Interviewer: The target is a hydrolase from Reyvirus, possibly a single domain of it: MLYDITHKRATGETVTPYLLLTRDDAGRQLRHIAWTYDDGGWSTSLSEDGTVLFAVLSRSGEHLTTEYRIVAHS

The starting binder is an antibody Fv: VH: EVKLEESGGGLVQPGGSMKLSCAASGFTFSKKRMNWVRQSPEKGLEWVAEISNKKYEGAIYYAESVKERFTILRDDSKSSVYLQMNSLRAEDTGIYYCSRPASALLQSGEKGTSVWGAGTTVTVSS VL: DIQMTQSPTSLSASVGETVTITCRTSENVVNFLTWYQQKQGKSPQVLVYNVDTLADGVPSRFSGSGSGTQYSLKINSLQPEDFGTYYCQHILAVPLTFGGGTKLEIK

Where do they meet?

Designer: Mainly along the target's helical stretch from Arg28 to Asp39. The heavy chain, HC, faces Arg28, His32, Trp35, Asp38 and Asp39. The light chain, LC, faces Pro17, Tyr18, Gln29, His32, Thr36 and Tyr37. Numbering is sequential along each chain, and residues without an HC or LC label belong to the target. All structures and binding effects here are computed, not measured in a laboratory.

Interviewer: The first step combines HC p.Arg33Phe, HC p.Tyr56Phe and LC p.Glu27Tyr. Is that predicted to strengthen or weaken binding?

Designer: Predicted to weaken it. In the parent, the best design so far, HC Arg33 forms a salt bridge with Asp39, HC Tyr56 hydrogen-bonds to Asp38, and LC Glu27 rests against Pro17. Phenylalanine can make neither polar bond, but the variant has no reliable pose and the blame cannot be divided.

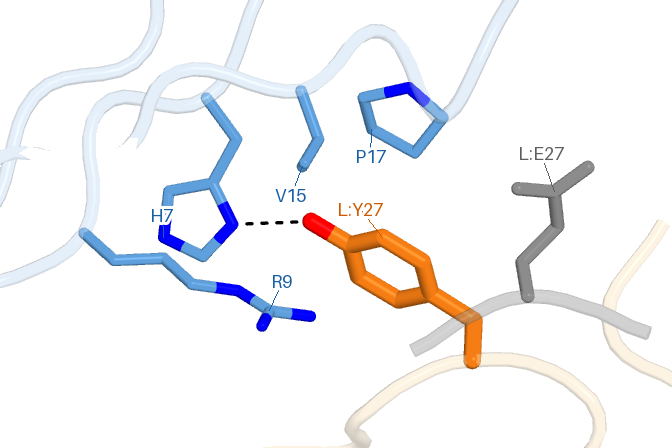
LC p.Glu27Tyr near His7, Arg9, Val15 and Pro17, with the old side chain gray, the new one orange and target residues blue. In every panel, a dashed line is a polar contact in that particular model; the text goes by what most predictions agree on, which may be fewer bonds.

Interviewer: What does LC p.Val94Asn do to the modelled strength of the complex?

Designer: It weakens it greatly, leaving no dependable pose. LC Val94, in CDR-L3, lies against His32 and bonds to Gln29 through its backbone. A polar amide may be costly to bury there.

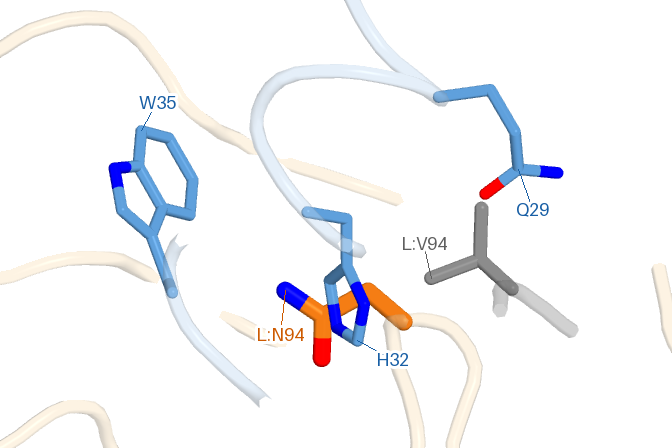
LC p.Val94Asn overlaid on the parent's pose, with Gln29, His32 and Trp35.

Interviewer: Is predicted binding lower or higher after LC p.Val94Ala?

Designer: Essentially the same. Alanine keeps the backbone bond to Gln29 and adds one to His32, while neighboring contacts shuffle. Valine's bulk seems optional, so asparagine's polarity or shape is the likelier problem. The parent stays.

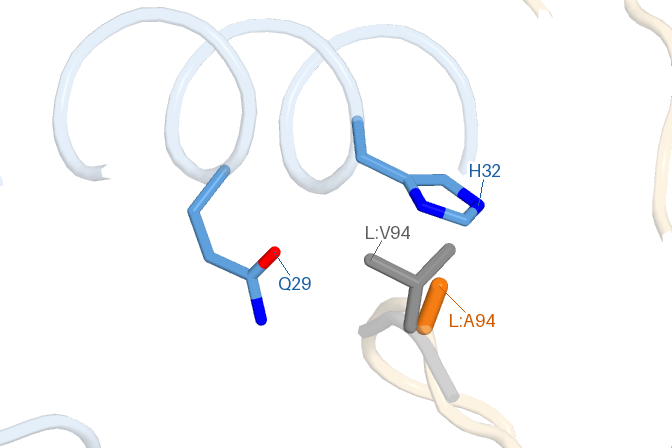
LC p.Val94Ala beside Gln29 and His32.

Interviewer: Would HC p.Glu50Arg be considered affinity-maturing?

Designer: No, predicted affinity erodes sharply. HC Glu50, in CDR-H2, hydrogen-bonds to His32, and the variant has no convincing placement. A longer, positive side chain may crowd the histidine or repel nearby HC Arg33.

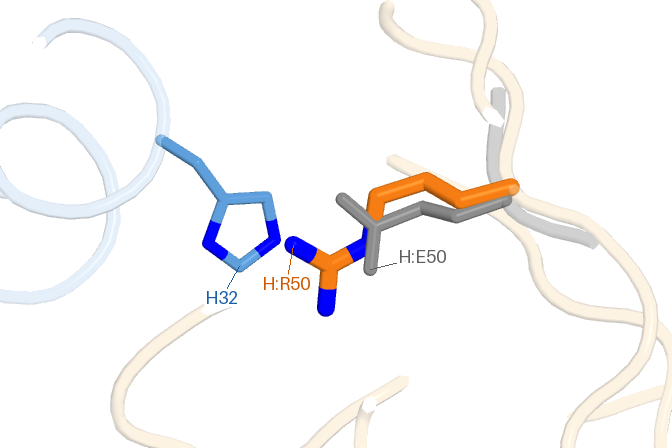
HC p.Glu50Arg overlaid on the parent's pose, with His32.

Interviewer: Is LC p.Ala93Tyr predicted to strengthen or weaken binding?

Designer: Predicted to strengthen it greatly, and this becomes the parent. Alanine touches only Tyr18. Tyrosine reaches Pro17, Tyr18, Ile33 and Tyr68, and hydrogen-bonds to Tyr68. Its ring apparently fills a hydrophobic patch where helix and strands meet. CDR-H3 also gains a hold on Asp39, although CDR-L3 loses backbone bonds to Thr36.

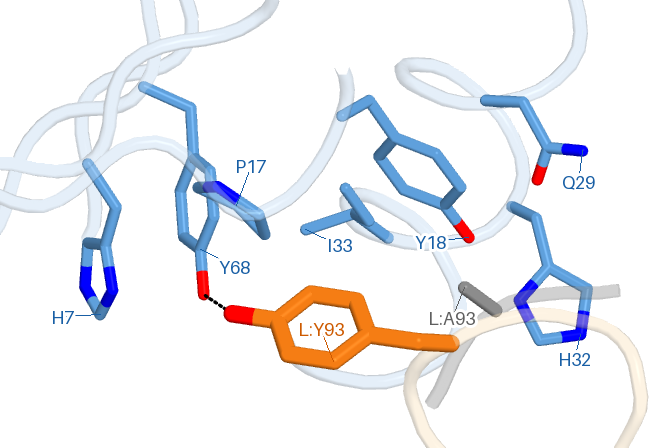
LC p.Ala93Tyr among Pro17, Tyr18, Ile33 and Tyr68.

Interviewer: What do HC p.Ser52Asp and LC p.Tyr93Ala do to the complex?

Designer: They weaken it greatly in the prediction, and no clear pose emerges. Alanine gives up the aromatic contacts just gained. Aspartate may add a penalty by placing charge where HC Ser52 lies against Trp35.

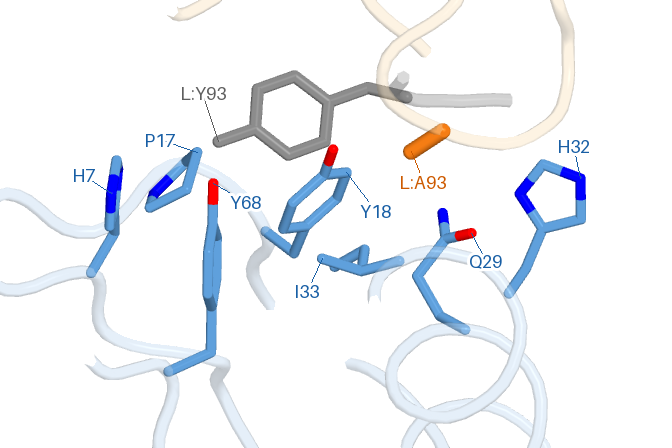
LC p.Tyr93Ala with Pro17, Tyr18, Ile33 and Tyr68.

Interviewer: Is binding lower or higher after HC p.Tyr56Asn, HC p.Leu105Ile and LC p.Leu96Ile?

Designer: Predicted lower. HC Asn56 bonds to Trp35 but loses tyrosine's bond to Asp38. HC Ile105 packs against Asp38 and Asp39, where leucine only grazed the target, while LC Ile96 draws back from His32. The losses may outweigh the gains, but no substitution is isolated.

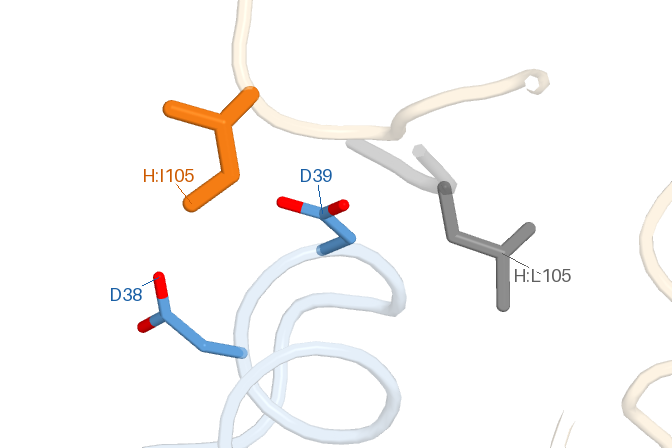
HC p.Leu105Ile near Asp38 and Asp39, with the parent overlaid on the variant's pose.

Interviewer: Would HC p.Leu105Arg, HC p.Leu106Phe and LC p.Phe32Tyr together mature affinity?

Designer: No, modelled affinity falls steeply, with no trustworthy pose. In the parent, HC Leu105 brushes Asp39 and Gly41, HC Leu106 has no stable contact, and LC Phe32 packs against Thr36 and Tyr37. Arginine near aspartates sounds attractive, but all three side chains grow, so crowding is possible.

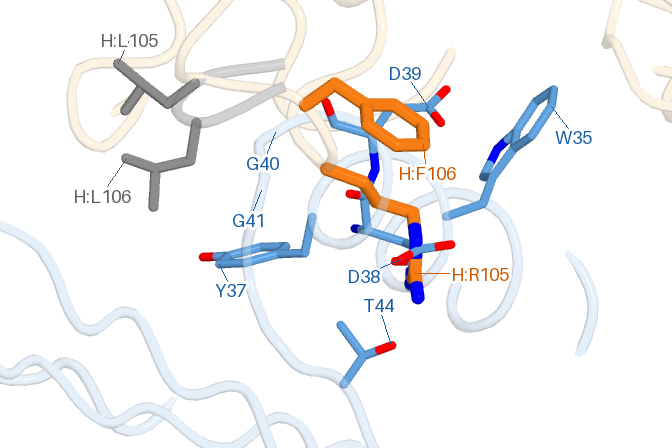
HC p.Leu105Arg and HC p.Leu106Phe overlaid on the parent's pose, near Trp35, Asp38, Asp39 and Gly41.

Interviewer: Are LC p.Val94Thr and LC p.Leu96Phe predicted to strengthen or weaken binding?

Designer: Predicted to weaken it greatly, with the pose unresolved. Both parent residues press against His32, and the LC Val94 backbone now bonds to Tyr18. Added polarity at one position or added bulk at the other could disturb that fit.

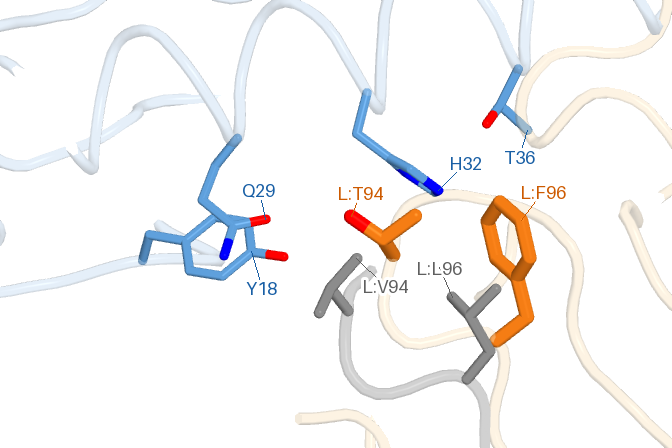
LC p.Val94Thr and LC p.Leu96Phe overlaid on the parent's pose, with Tyr18, Gln29, His32 and Thr36.

Interviewer: What do HC p.Arg33Tyr and LC p.Tyr93Lys do to the complex's computed strength?

Designer: They weaken it severely, and no reliable pose remains. HC Arg33 had bonded to His32, Thr36 and Asp39. Tyrosine cannot keep its salt bridge, and lysine puts a charge into the hydrophobic patch that LC Tyr93 filled. Either could matter.

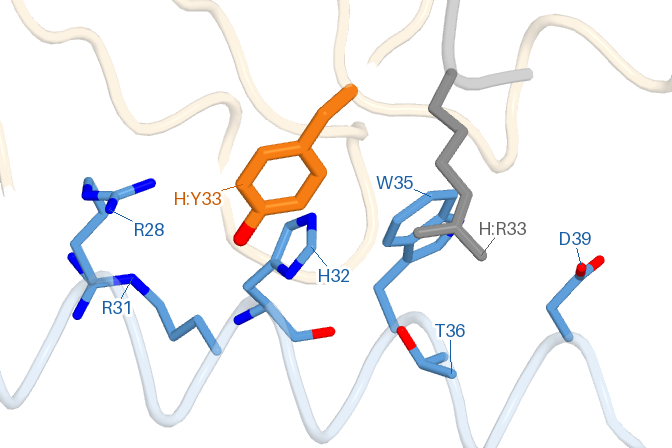
HC p.Arg33Tyr with His32, Trp35, Thr36 and Asp39.

Interviewer: Is binding lower or higher after HC p.Glu50Leu and HC p.Ser103Asn?

Designer: Predicted to be essentially the same, so the parent stays. HC Leu50 loses the hydrogen bond to His32, while HC Asn103 turns packing against Asp39 into a hydrogen bond. These may offset each other, but it suggests that arginine at HC 50 does more harm than merely removing a bond.

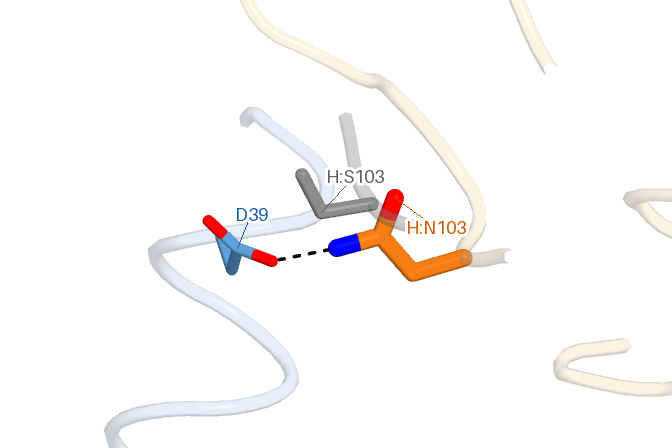
HC p.Ser103Asn beside Asp39.

Interviewer: Would LC p.Val30Glu with LC p.Leu92Ile be affinity-maturing?

Designer: Yes, predicted affinity improves, and both carry forward. LC Glu30, in CDR-L1, keeps valine's contact with His7 and adds a salt bridge to Arg9. LC Ile92 repeats leucine's packing against Ile33, Thr36 and Tyr37 and its backbone bond to His32. The charge pair is the more obvious explanation, though it is not tested alone.

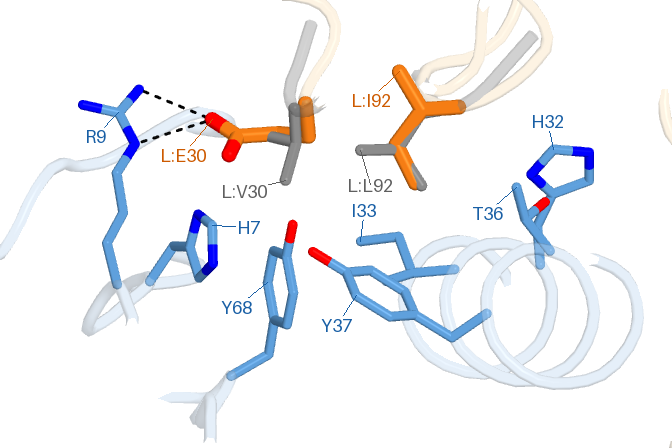
LC p.Leu92Ile and LC p.Val30Glu with His7, Arg9, Ile33, Thr36 and Tyr37.

Interviewer: Are HC p.Arg33Ala, HC p.Ser52Gln and LC p.Ile92Leu predicted to strengthen or weaken binding?

Designer: Neither; predicted binding stays about the same. HC Ala33 loses the bonds to Thr36 and Asp39, but HC Lys32 takes over the salt bridge. HC Gln52 reaches Trp35, which serine no longer does, and LC Leu92 matches isoleucine's contacts.

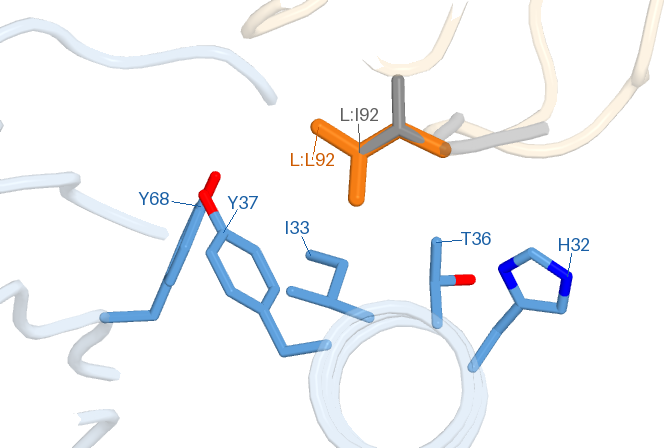
LC p.Ile92Leu with His32, Ile33, Thr36 and Tyr37.

Interviewer: What does HC p.Arg33Ala alone do to the complex?

Designer: Nothing notable in the prediction. Alanine still touches Trp35, HC Pro101 joins it there, and HC Lys32 again pairs with Asp39. The arginine appears dispensable in this parent, perhaps because its neighbor supplies the charge. Neither alanine variant is adopted.

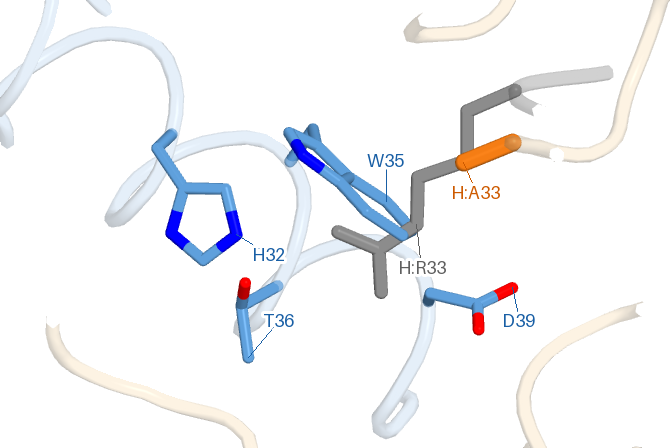
HC p.Arg33Ala with His32, Trp35, Thr36 and Asp39.

Interviewer: Is predicted binding lower or higher after HC p.Tyr56Asp and LC p.Ile92Tyr?

Designer: Much lower. HC Asp56 loses tyrosine's packing against Ala34 and Trp35, and HC Lys55 loses its salt bridge to Asp38. LC Tyr92 abandons the helix to bond with His7 and Tyr68, while LC Tyr93 loses its hold on Tyr68. The adjacent tyrosines may compete, and the new acid may be unwelcome near Asp38.

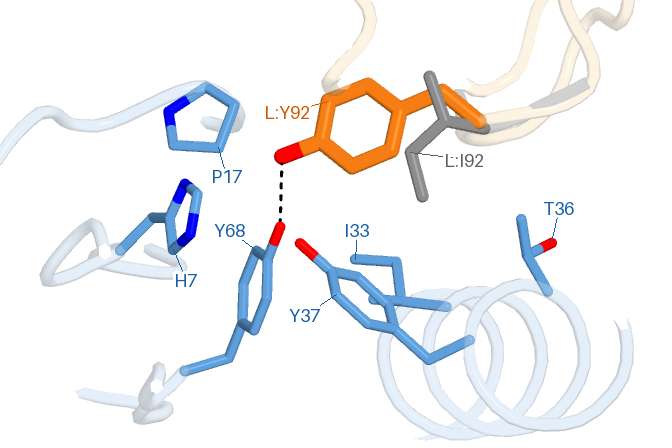
LC p.Ile92Tyr with His7, Ile33, Thr36, Tyr37 and Tyr68.

Interviewer: Would HC p.Ser52Gln with LC p.Ile92Leu mature affinity?

Designer: No, predicted affinity stays flat. HC Gln52 gains contact with Trp35 as HC Arg33 loses it, possibly an even trade. LC Leu92 keeps the same partners.

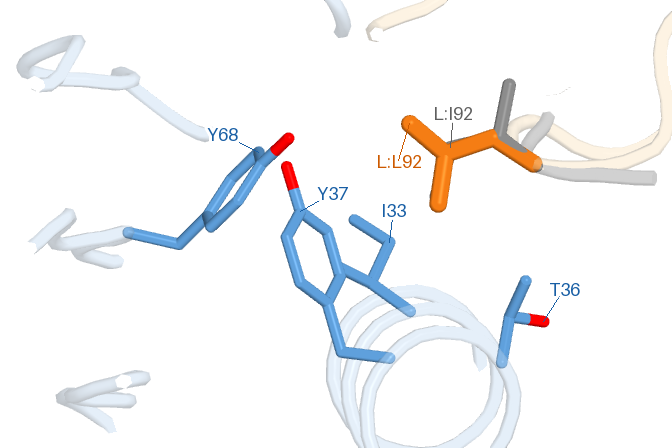
LC p.Ile92Leu with Ile33, Thr36, Tyr37 and Tyr68.

Interviewer: Are HC p.Ala102Gly and LC p.Ile92Leu predicted to strengthen or weaken binding?

Designer: Neither, and the parent stays. HC 102 only skims Asp39 either way, though HC Ser103 loses its bond there. Leucine again substitutes for isoleucine without evident cost, which points further toward LC Glu30 as the source of the earlier gain.

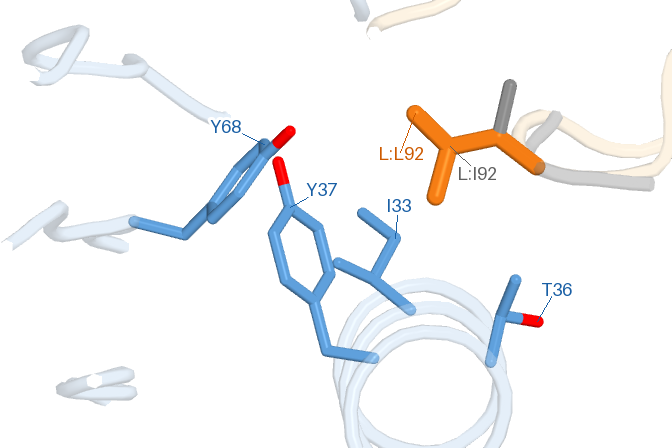
LC p.Ile92Leu beside Ile33, Thr36, Tyr37 and Tyr68.

Interviewer: What do HC p.Pro101Phe, HC p.Ala104Ser and HC p.Leu105Gln do to the complex?

Designer: They strengthen it in the prediction, and all are kept. In CDR-H3, HC Gln105 retains leucine's packing against Asp39 and adds a hydrogen bond to the Asp38 backbone. HC Ser104 gives up alanine's backbone bond to Asp39, and HC 101 has no lasting contact before or after. HC Tyr56 gains bonds to the Trp35 and Asp39 backbones. The loop may fit the helix end better, but the credit belongs to the group.

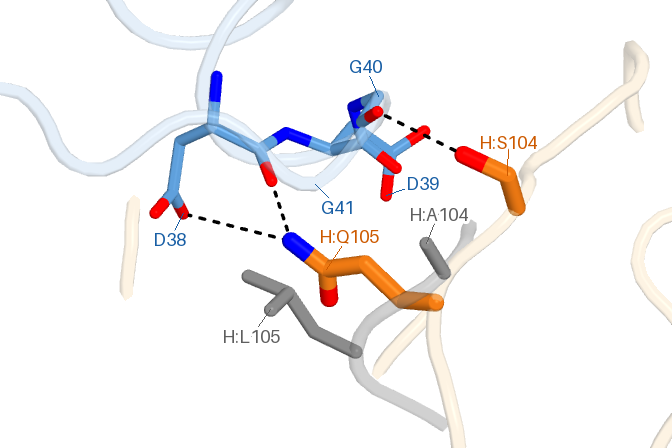
HC p.Leu105Gln and HC p.Ala104Ser near Asp38, Asp39, Gly40 and Gly41.

Interviewer: Which design comes out best overall?

Designer: That one, with a confidently modelled interface and far better predicted binding than the start. It carries LC p.Val30Glu, p.Leu92Ile and p.Ala93Tyr, plus HC p.Pro101Phe, p.Ala104Ser and p.Leu105Gln.

Its sequence is: VH: EVKLEESGGGLVQPGGSMKLSCAASGFTFSKKRMNWVRQSPEKGLEWVAEISNKKYEGAIYYAESVKERFTILRDDSKSSVYLQMNSLRAEDTGIYYCSRFASSQLQSGEKGTSVWGAGTTVTVSS VL: DIQMTQSPTSLSASVGETVTITCRTSENVENFLTWYQQKQGKSPQVLVYNVDTLADGVPSRFSGSGSGTQYSLKINSLQPEDFGTYYCQHIIYVPLTFGGGTKLEIK

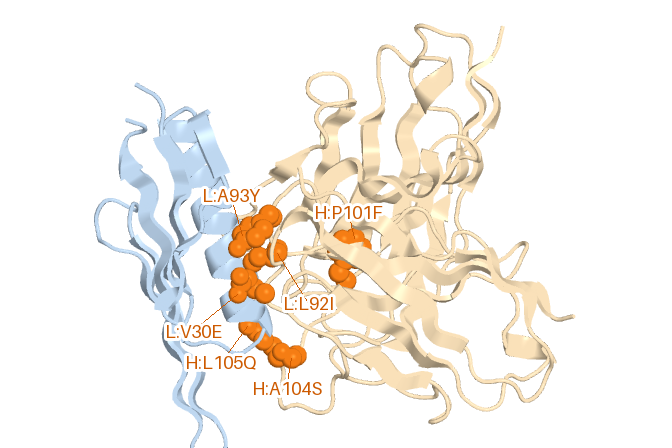
The final complex, with the target pale blue, the binder pale orange and side chains that differ from the start as orange spheres.

Interviewer: What does this target want from a binder?

Designer: The clearest preference in the predictions is tyrosine at LC 93, filling the patch of Pro17, Tyr18, Ile33 and Tyr68. They also favor an acid at LC 30 facing Arg9, leucine or isoleucine at LC 92 against the helix, and a small nonpolar residue at LC 94 beside His32. At the acidic helix end, the best design offers hydrogen-bond donors, HC Tyr56, Ser103 and Gln105, and positive charges, HC Lys55 and Arg33, though that arginine can give way to alanine.

Avoid arginine at HC 50 and asparagine at LC 94. On the less certain evidence of combined substitutions, also avoid replacing HC Tyr56, putting acids near Trp35 and Asp38, and placing new aromatic rings at HC 33, LC 92 or LC 96.